Tuning a minibinder against methylmalonyl-CoA mutase

The target was methylmalonyl-CoA mutase from an Actinomycetes bacterium.

Target sequence, possibly a single domain of the enzyme: MPRIVLAKPGLDGHDRGIKVVAMTLRDAGMEVIYLGLRQSVEGILLAAEQENADAVGISVLSGVHMAITSKLLIRRAELKMESIPVFVGGTISRADASELRRLGAADVFPVGTHLEDLARRVKIVISDRELALP

Starting binder sequence: MLWKTLRELVKFQGESGARNTLKQSEEQLDEVIETIFFYVEEDPDVASPEVKEFLSDPKNREEFRKAYKELVKFGREHGVEAMLKKVEEGQ

Folding the sequences together gives this model.
């Protein structure tokens, strides 16, 4: 059963959308560990390591989305955790989504992404990672 | 110190972050500002030690909040490029 850590890095007070995402991923056969709000980049990656997560998903606040996601991706590399795909959701423009993928996000899910498509795309990435690992 | 703080924290947001704040409600702006303060405390690379010390005082955080919101108001009227230039040139 694939395990994904979900978090909201920052102080935005609305987590209904990420809870719906968590339920969708659970219905698709994943174990979901939702860390909640106020998660630092370091805290998210430490939790993913401690839980042996197969993926990390973050919901980012649009005013700091590029900054926080970039720091997470850089820190992931510093910790030698690049084998763990990072997914990014939130109010994200098409241009910013393209840049996040270039920086190393496995996929980006702007607000309005159909939840079935989100779940399918997450499962494909995790499945492909498992096939690529020796 | 106020303009140094504005420059460093707008640099942390980047152009995309600054552009997105121009579209945000007052509540969303407050959430962005509080998230920035959180990362100033959590990550030594976000701001200089001088800016971190400045923001340790609640009066200075309030001064920053007011100034940041005025900067956003300016950016709504004149565009993100003018906002970023104002930040670079301010004192």
């Amino acid at each position: 059963m694939p395990r994904i850590v979900l978090a909201k890095p920052g102080l935005d007070g609305h987590d209904r959308g990420i809870k719906v995402v968590a339920m969708t991923l659970r219905d698709a056969g994943m174990e979901v560990i939702y860390l909640g709000l106020r998660q630092s980049v370091e805290g998210i990656l430490l939790a993913a390591e401690q839980e042996n997560a197969d993926a990390v998903g973050i919901s980012v606040l649009s005013g700091v989305h590029m900054a926080i996601t970039s720091k997470l991706l850089i820190r992931r590399a510093e910790l030698k955790m690049e084998s763990i795909p990072v997914f990014v959701g939130g109010t994200i423009s098409r241009a910013d989504a393209s840049e996040l993928r270039r920086l190393g996000a496995a996929d980006v899910f702007p607000v309005g992404t159909h939840l079935e498509d989100l779940a399918r795309r997450v499962k494909i990435v995790i499945s492909d990672r498992e096939l690529a690992l020796p | 110190m106020l303009w140094k703080t504005l420059r460093e924290l707008v640099k942390f947001q980047g152009e995309s972050g600054a552009r997105n704040t121009l579209k945000q409600s007052e509540e969303q702006l407050d959430e962005v500002i509080e998230t920035i303060f959180f990362y100033v405390e959590e990550d030594p690379d976000v701001a200089s030690p001088e800016v971190k010390e400045f923001l340790s005082d609640p009066k200075n955080r309030e001064e920053f909040r007011k100034a940041y919101k005025e900067l956003v108001k300016f950016g709504r009227e004149h565009g993100v490029e003018a906002m970023l230039k104002k930040v670079e040139e301010g004192q």

Every structure and outcome here was predicted by computer, and none was measured in an assay.

1. Changing the binder's asparagine 20 to histidine and aspartate 43 to phenylalanine gave a design that ranked far lower than the start. Asn20 had hydrogen-bonded to the backbone of target Ser62, and Asp43 had formed a salt bridge with target Lys71. Phenylalanine cannot pair charges that way, but the variant had no reliable modelled complex to show which substitution mattered.

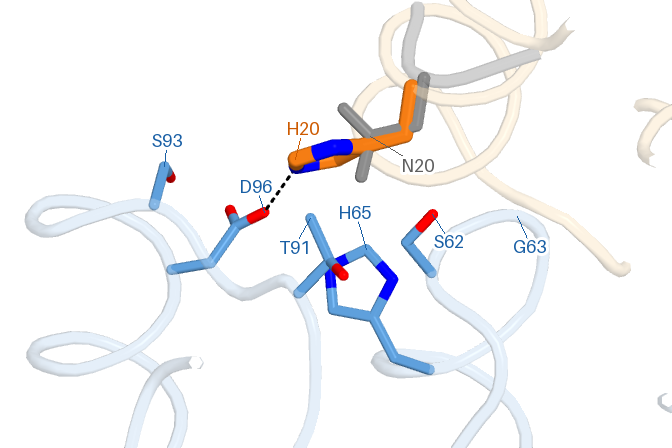
Asparagine 20 to histidine, with the old side chain in gray, the new one in orange, and target residues including Ser62, His65 and Asp96 in blue. Dashes in these pictures mark polar contacts in a single prediction; the discussion ignores those that don't recur across predictions.

2. With glutamate 34 to tyrosine and aspartate 43 to tryptophan, the binder was predicted to bind much worse. Glu34 had rested against target Leu11, and the new contacts could not be established. Losing the negative charge opposite target Lys71 was again a plausible cause.

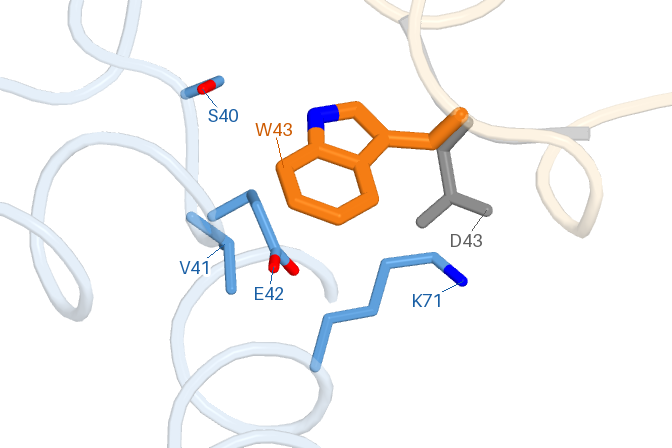
Aspartate 43 to tryptophan, overlaid on the earlier design's pose near target Ser40, Val41 and Lys71.

3. Glutamine 24 to tyrosine, paired with glutamate 42 to asparagine, came out behind the start. Tyr24 kept a hydrogen bond to target Ser62 and added one to the Gly63 backbone, while Asn42 gave up a faint contact with target Ser40. Binder Glu31 stopped packing against target Asp12 but sat near its negative charge, so repulsion may have offset the gain.

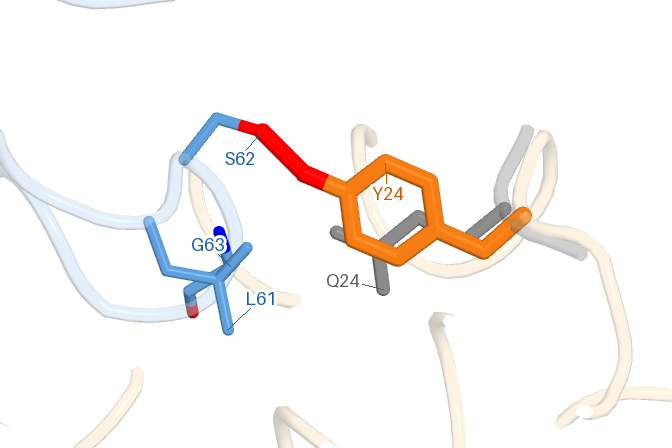
Glutamine 24 to tyrosine beside target Leu61, Ser62 and Gly63.

4. Substituting valine 32 to phenylalanine and tyrosine 39 to tryptophan made the modelled interaction far weaker. Val32 had sat against target Leu61 and Gly63, while Tyr39 had touched target Ser40 and Ile68 and hydrogen-bonded to the Gln39 backbone. The variant could not be placed with confidence, perhaps because one or both larger side chains lacked room.

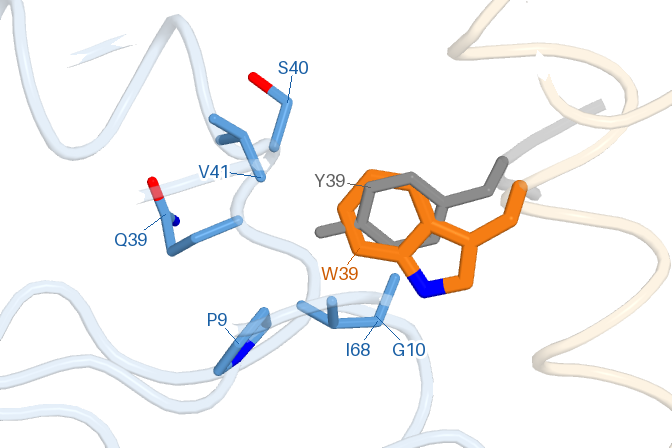
Tyrosine 39 to tryptophan among target Pro9, Gln39, Ser40 and Ile68.

5. Phenylalanine 12 to tryptophan and asparagine 20 to glutamate ranked higher, and this design became the running best. Phe12 had touched only target Ala67, whereas the broader ring of Trp12 also reached Val64 and Ile68. Glu20 hydrogen-bonded to target Ser62 and lay against His65, though close to the like charge of Asp96. Binder Asp45 also gained a salt bridge to target Lys71. Covering more hydrophobic surface probably helped, but neither substitution was tested alone.

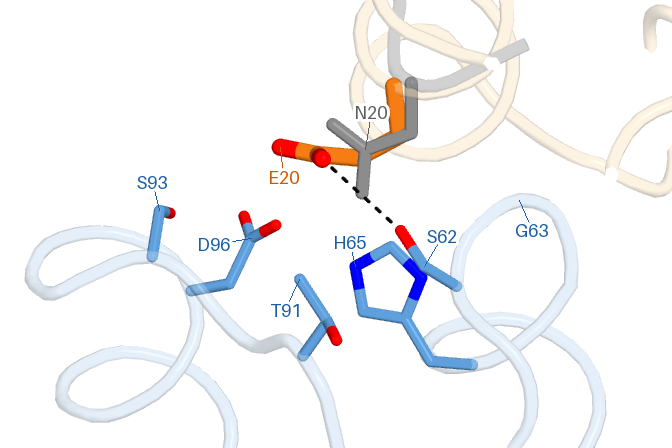
Asparagine 20 to glutamate near target Ser62, His65 and Asp96.

6. Threonine 35 to phenylalanine with phenylalanine 38 to serine was inferior by the score to the new running best. Phe35 spread across target Pro9, Gly10, Leu61, Val64 and Ile68, but lost threonine's hydrogen bond to the Leu11 backbone. Ser38 still touched target Leu11 but no longer reached the target's Arg38 and Gln39. Binder Glu34 and Tyr39 also lost contacts, suggesting that the new packing cost too much nearby.

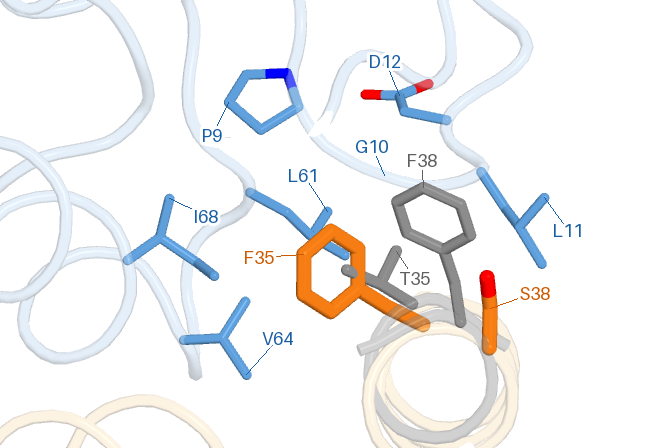
Threonine 35 to phenylalanine and phenylalanine 38 to serine, with target Gly10, Leu11, Leu61 and Val64.

7. After glutamate 34 to proline and tyrosine 39 to alanine, predicted binding was worse. Pro34 kept the contact with target Leu11, but Ala39 lost the tyrosine's packing against target Pro9 and Ile68 and its hydrogen bonds to the Pro9 and Gln39 backbones. The vacated space was a likely cause, although proline may also have strained the binder's third helix.

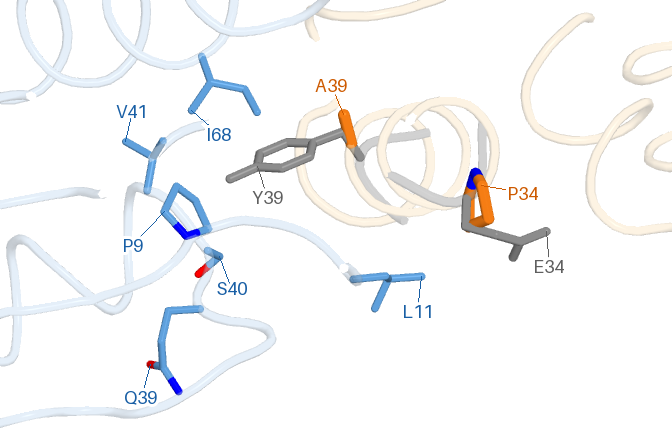
Tyrosine 39 to alanine and glutamate 34 to proline, with target Pro9, Leu11 and Ile68.

8. The combination of glutamate 34 to valine and tyrosine 39 to arginine fell far behind. No dependable arrangement emerged to replace the old contacts around target Leu11, Pro9 and Ile68. Arginine would have brought a charge to a largely nonpolar site, and valine is a poor helix former, so either could have contributed.

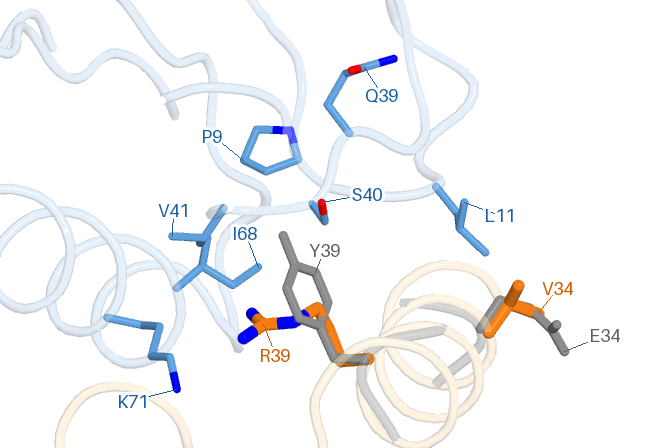
Tyrosine 39 to arginine and glutamate 34 to valine, overlaid on the earlier pose near target Pro9, Leu11 and Ile68.

9. This trial combined glutamate 20 to lysine, glutamate 31 to arginine and glutamate 34 to glutamine, and it ranked much lower. Glu20 had been near target Asp96 and Glu31 against target Asp12, so positive charges might have seemed a natural match. Yet the binder's placement became uncertain, leaving no contacts to explain the drop.

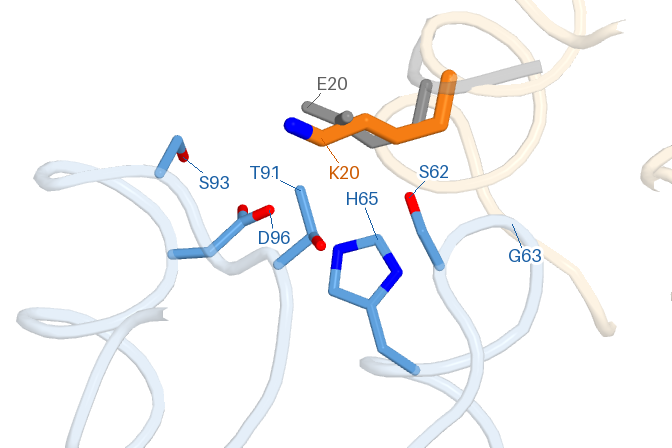
Glutamate 20 to lysine near target Ser62, His65 and Asp96.

10. With glutamate 20 to alanine, glutamate 34 to methionine and tyrosine 39 to arginine, the modelled interaction weakened sharply. Alanine could not have kept Glu20's hydrogen bond to target Ser62, and arginine again replaced the ring beside target Pro9 and Ile68. Without a trustworthy complex, both remained only possible explanations.

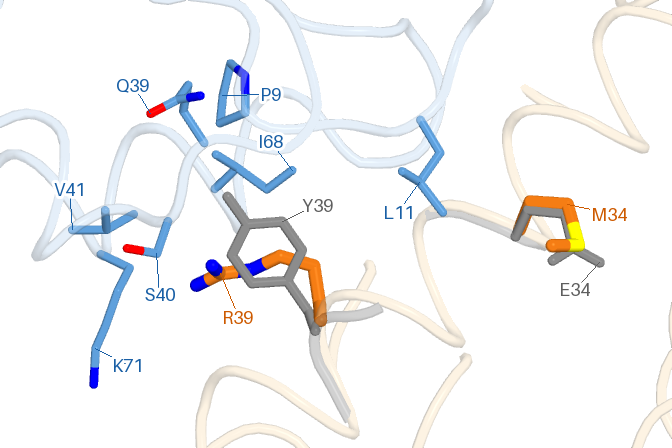
Tyrosine 39 to arginine and glutamate 34 to methionine, with target Pro9, Leu11, Ile68 and Lys71.

11. Glycine 17 to alanine, glutamine 24 to isoleucine and tyrosine 39 to phenylalanine came out about level and were not kept. Ala17 settled against target Gly63, while Ile24 and binder Glu20 lost their positions' hydrogen bonds to target Ser62. Phe39 lay against target Pro9, Gly10 and Ile68 without the tyrosine's backbone hydrogen bonds. The hydroxyl thus seemed dispensable, although gains and losses may have cancelled.

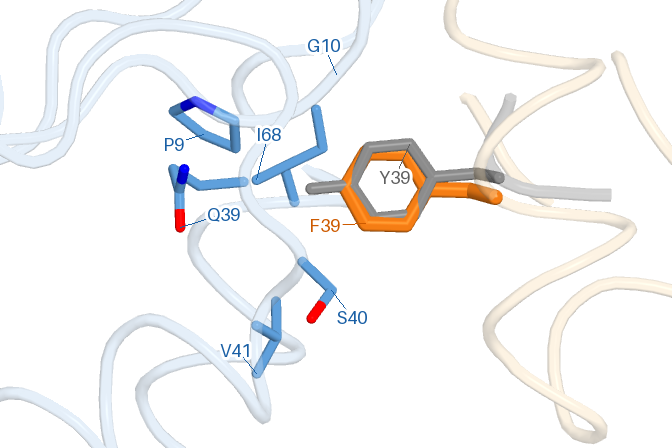
Tyrosine 39 to phenylalanine beside target Pro9, Gly10 and Ile68.

12. A variant carrying serine 16 to alanine, glycine 17 to serine and aspartate 43 to asparagine was far inferior by the score. These modest substitutions removed the hydroxyl that had bonded to target Asp96 and a charge that had paired with target Lys71, and added a side chain near target Gly63 and His65. No clear binding mode remained to separate those effects.

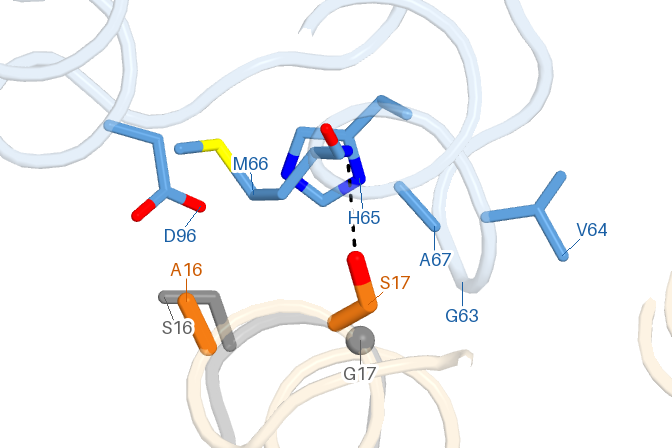
Glycine 17 to serine and serine 16 to alanine, with target Gly63, His65 and Asp96.

13. Changing glutamine 13 to lysine and isoleucine 36 to leucine left the design well behind in the prediction. Gln13 had hydrogen-bonded to the backbone of target Gly63, whereas Ile36 had only grazed target Val64. That made position 13 the likelier cause, though the variant's own contacts were too uncertain to read.

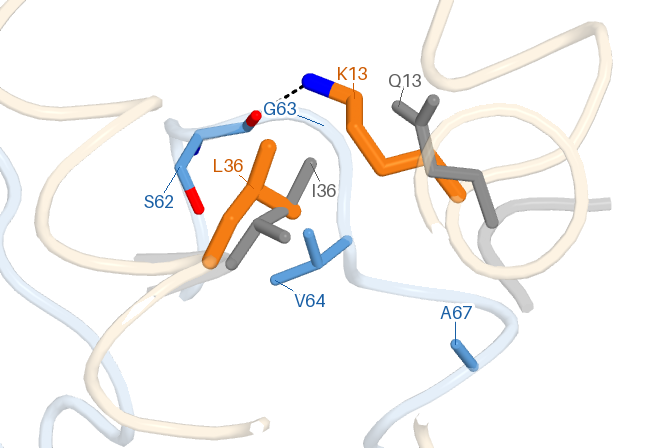
Glutamine 13 to lysine and isoleucine 36 to leucine near target Gly63, Val64 and Ala67.

14. Glutamate 20 to asparagine and glutamate 34 to lysine together ranked lower. Asn20 kept the contacts with target Ser62 and His65, added a hydrogen bond to His65 and removed the like charge near Asp96. Lys34 still rested on target Leu11. The contacts did not account for the decline.

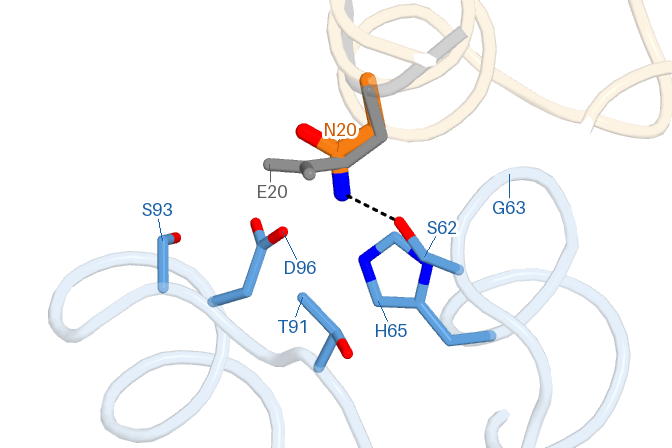
Glutamate 20 to asparagine near target Ser62, His65 and Asp96.

15. With serine 16 to threonine, tyrosine 39 to phenylalanine and glutamate 63 to lysine, the design was predicted to bind far worse. Thr16 touched target Met66 instead of hydrogen-bonding to Asp96, Phe39 sat as in trial 11, and binder position 63 made no lasting contact. Elsewhere, binder Thr35 lost its packing against target Gly10, and binder Glu31 traded packing for a like-charge approach to target Asp12. Since trial 11 had tolerated Phe39, the lost Ser16 bond was a reasonable suspect.

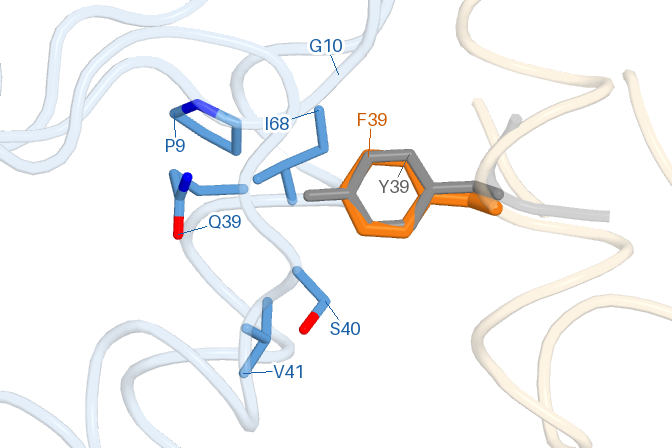
Tyrosine 39 to phenylalanine among target Pro9, Gly10, Gln39 and Ile68.

16. Valine 32 to tryptophan, threonine 35 to methionine and tyrosine 39 to leucine greatly weakened the modelled interaction. The original residues had lined one face of the third helix, meeting target Leu61, Gly10, Leu11, Pro9 and Ile68. The variant found no convincing fit, possibly because the added bulk at 32 and 35 kept that helix from seating.

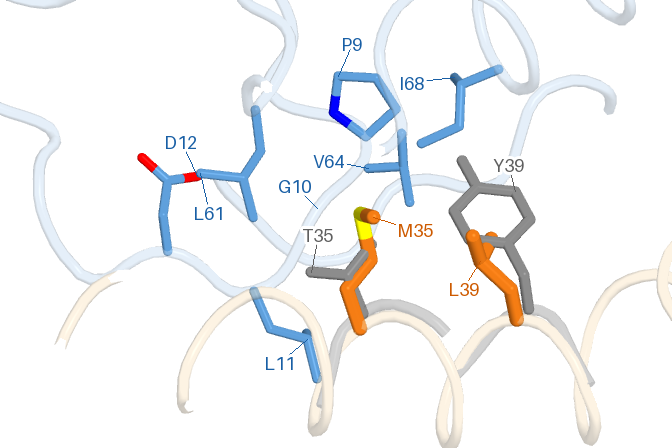
Threonine 35 to methionine and tyrosine 39 to leucine, overlaid on the earlier pose near target Pro9, Leu11, Leu61 and Ile68.

17. Threonine 35 to valine, paired with tyrosine 39 to phenylalanine, came out ahead and became the running best. Both substitutions gave up hydrogen bonds to the target backbone. Val35 nestled among target Leu11, Leu61 and Val64, Phe39 stayed against target Pro9 and Ile68, and binder Phe38 gained contact with target Gly10. Removing hydroxyls while preserving shape probably suited this hydrophobic patch, where burying a polar group costs its bonds to water.

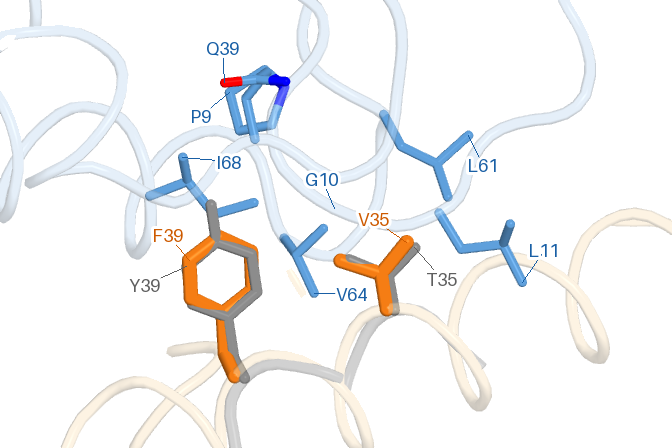
Threonine 35 to valine and tyrosine 39 to phenylalanine, with target Pro9, Leu11, Leu61, Val64 and Ile68.

18. Adding glutamine 24 to leucine, glutamate 31 to methionine and lysine 85 to arginine made the modelled interaction stronger, and all three were carried forward. Glu31 had hydrogen-bonded to target His14, whereas Met31 lay against target Leu11 and Leu61. Binder positions 20 and 24 lost their hydrogen bonds to target Ser62, and position 85 had no stable contact before or after. Extending the hydrophobic patch while removing an acid near target Asp12 was a plausible benefit, though no variant isolated it.

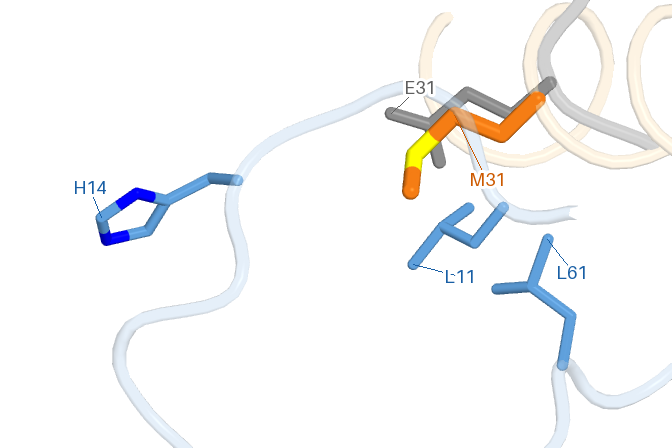
Glutamate 31 to methionine beside target Leu11, His14 and Leu61.

19. Glycine 17 to leucine with glutamate 42 to lysine ranked far below the running best. Gly17 had only brushed target Gly63 and His65, as Glu42 had target Ser40, and the variant had no credible placement. Leucine may have been too large for a gap that had accepted alanine, but the charge reversal could also have mattered.

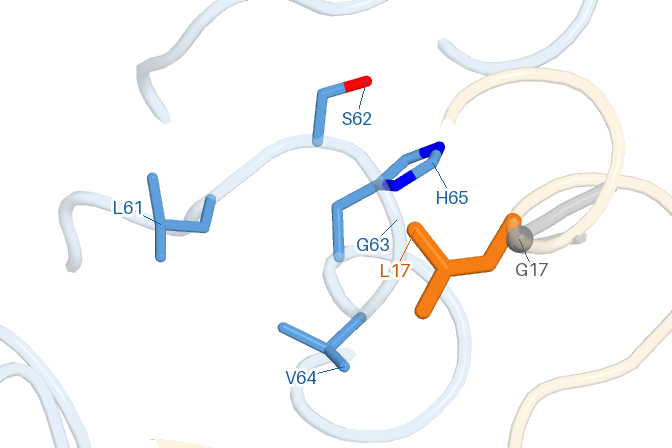
Glycine 17 to leucine, overlaid on the earlier pose near target Ser62, Gly63 and His65.

The best design overall came from trial 18 and ranked far higher than the start. It carried Trp12 and Glu20 from trial 5, Val35 and Phe39 from trial 17, and Leu24, Met31 and Arg85 from trial 18.

Final binder sequence: MLWKTLRELVKWQGESGARETLKLSEEQLDMVIEVIFFFVEEDPDVASPEVKEFLSDPKNREEFRKAYKELVKFGREHGVEAMLRKVEEGQ

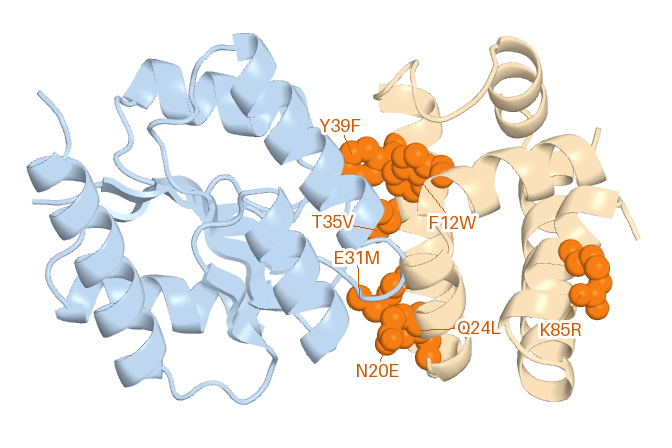
The whole final complex, with the target in pale blue, the binder in pale orange and the side chains that differ from the start as orange spheres.

The predictions favored a binder that covered the target's hydrophobic patch with closely fitting nonpolar side chains. On the third helix, Met31, Val32 and Val35 together covered target Leu11, Leu61 and Val64. An aromatic ring at binder position 38 lay along target Gly10, Arg38, Gln39 and Ser40, and another at position 39 met target Pro9 and Ile68. From the first helix, the large ring of Trp12 covered target Val64, Ala67 and Ile68.

Around that patch, the favored designs kept specific polar partners: Gln13 for the backbone of target Gly63, Ser16 for target Asp96, and the acidic Asp43 and Asp45 for target Lys71. Binder Glu20 rested against target His65 despite the nearby charge of Asp96, and hydrogen bonds to target Ser62 appeared expendable.

Because substitutions always came in groups, the warnings are inferences. The predictions argued against removing the charge at binder position 43, disturbing Gln13 or Ser16, placing bulky residues at 17, 32 or 35, and trading the rings at 38 and 39 for small or charged side chains. Designs with tryptophan or leucine at 39, or new positive charges at 20, 31 or 34, also ranked lower. On the third helix, the predictions preferred making the contact face more hydrophobic while keeping each side chain close to its original size.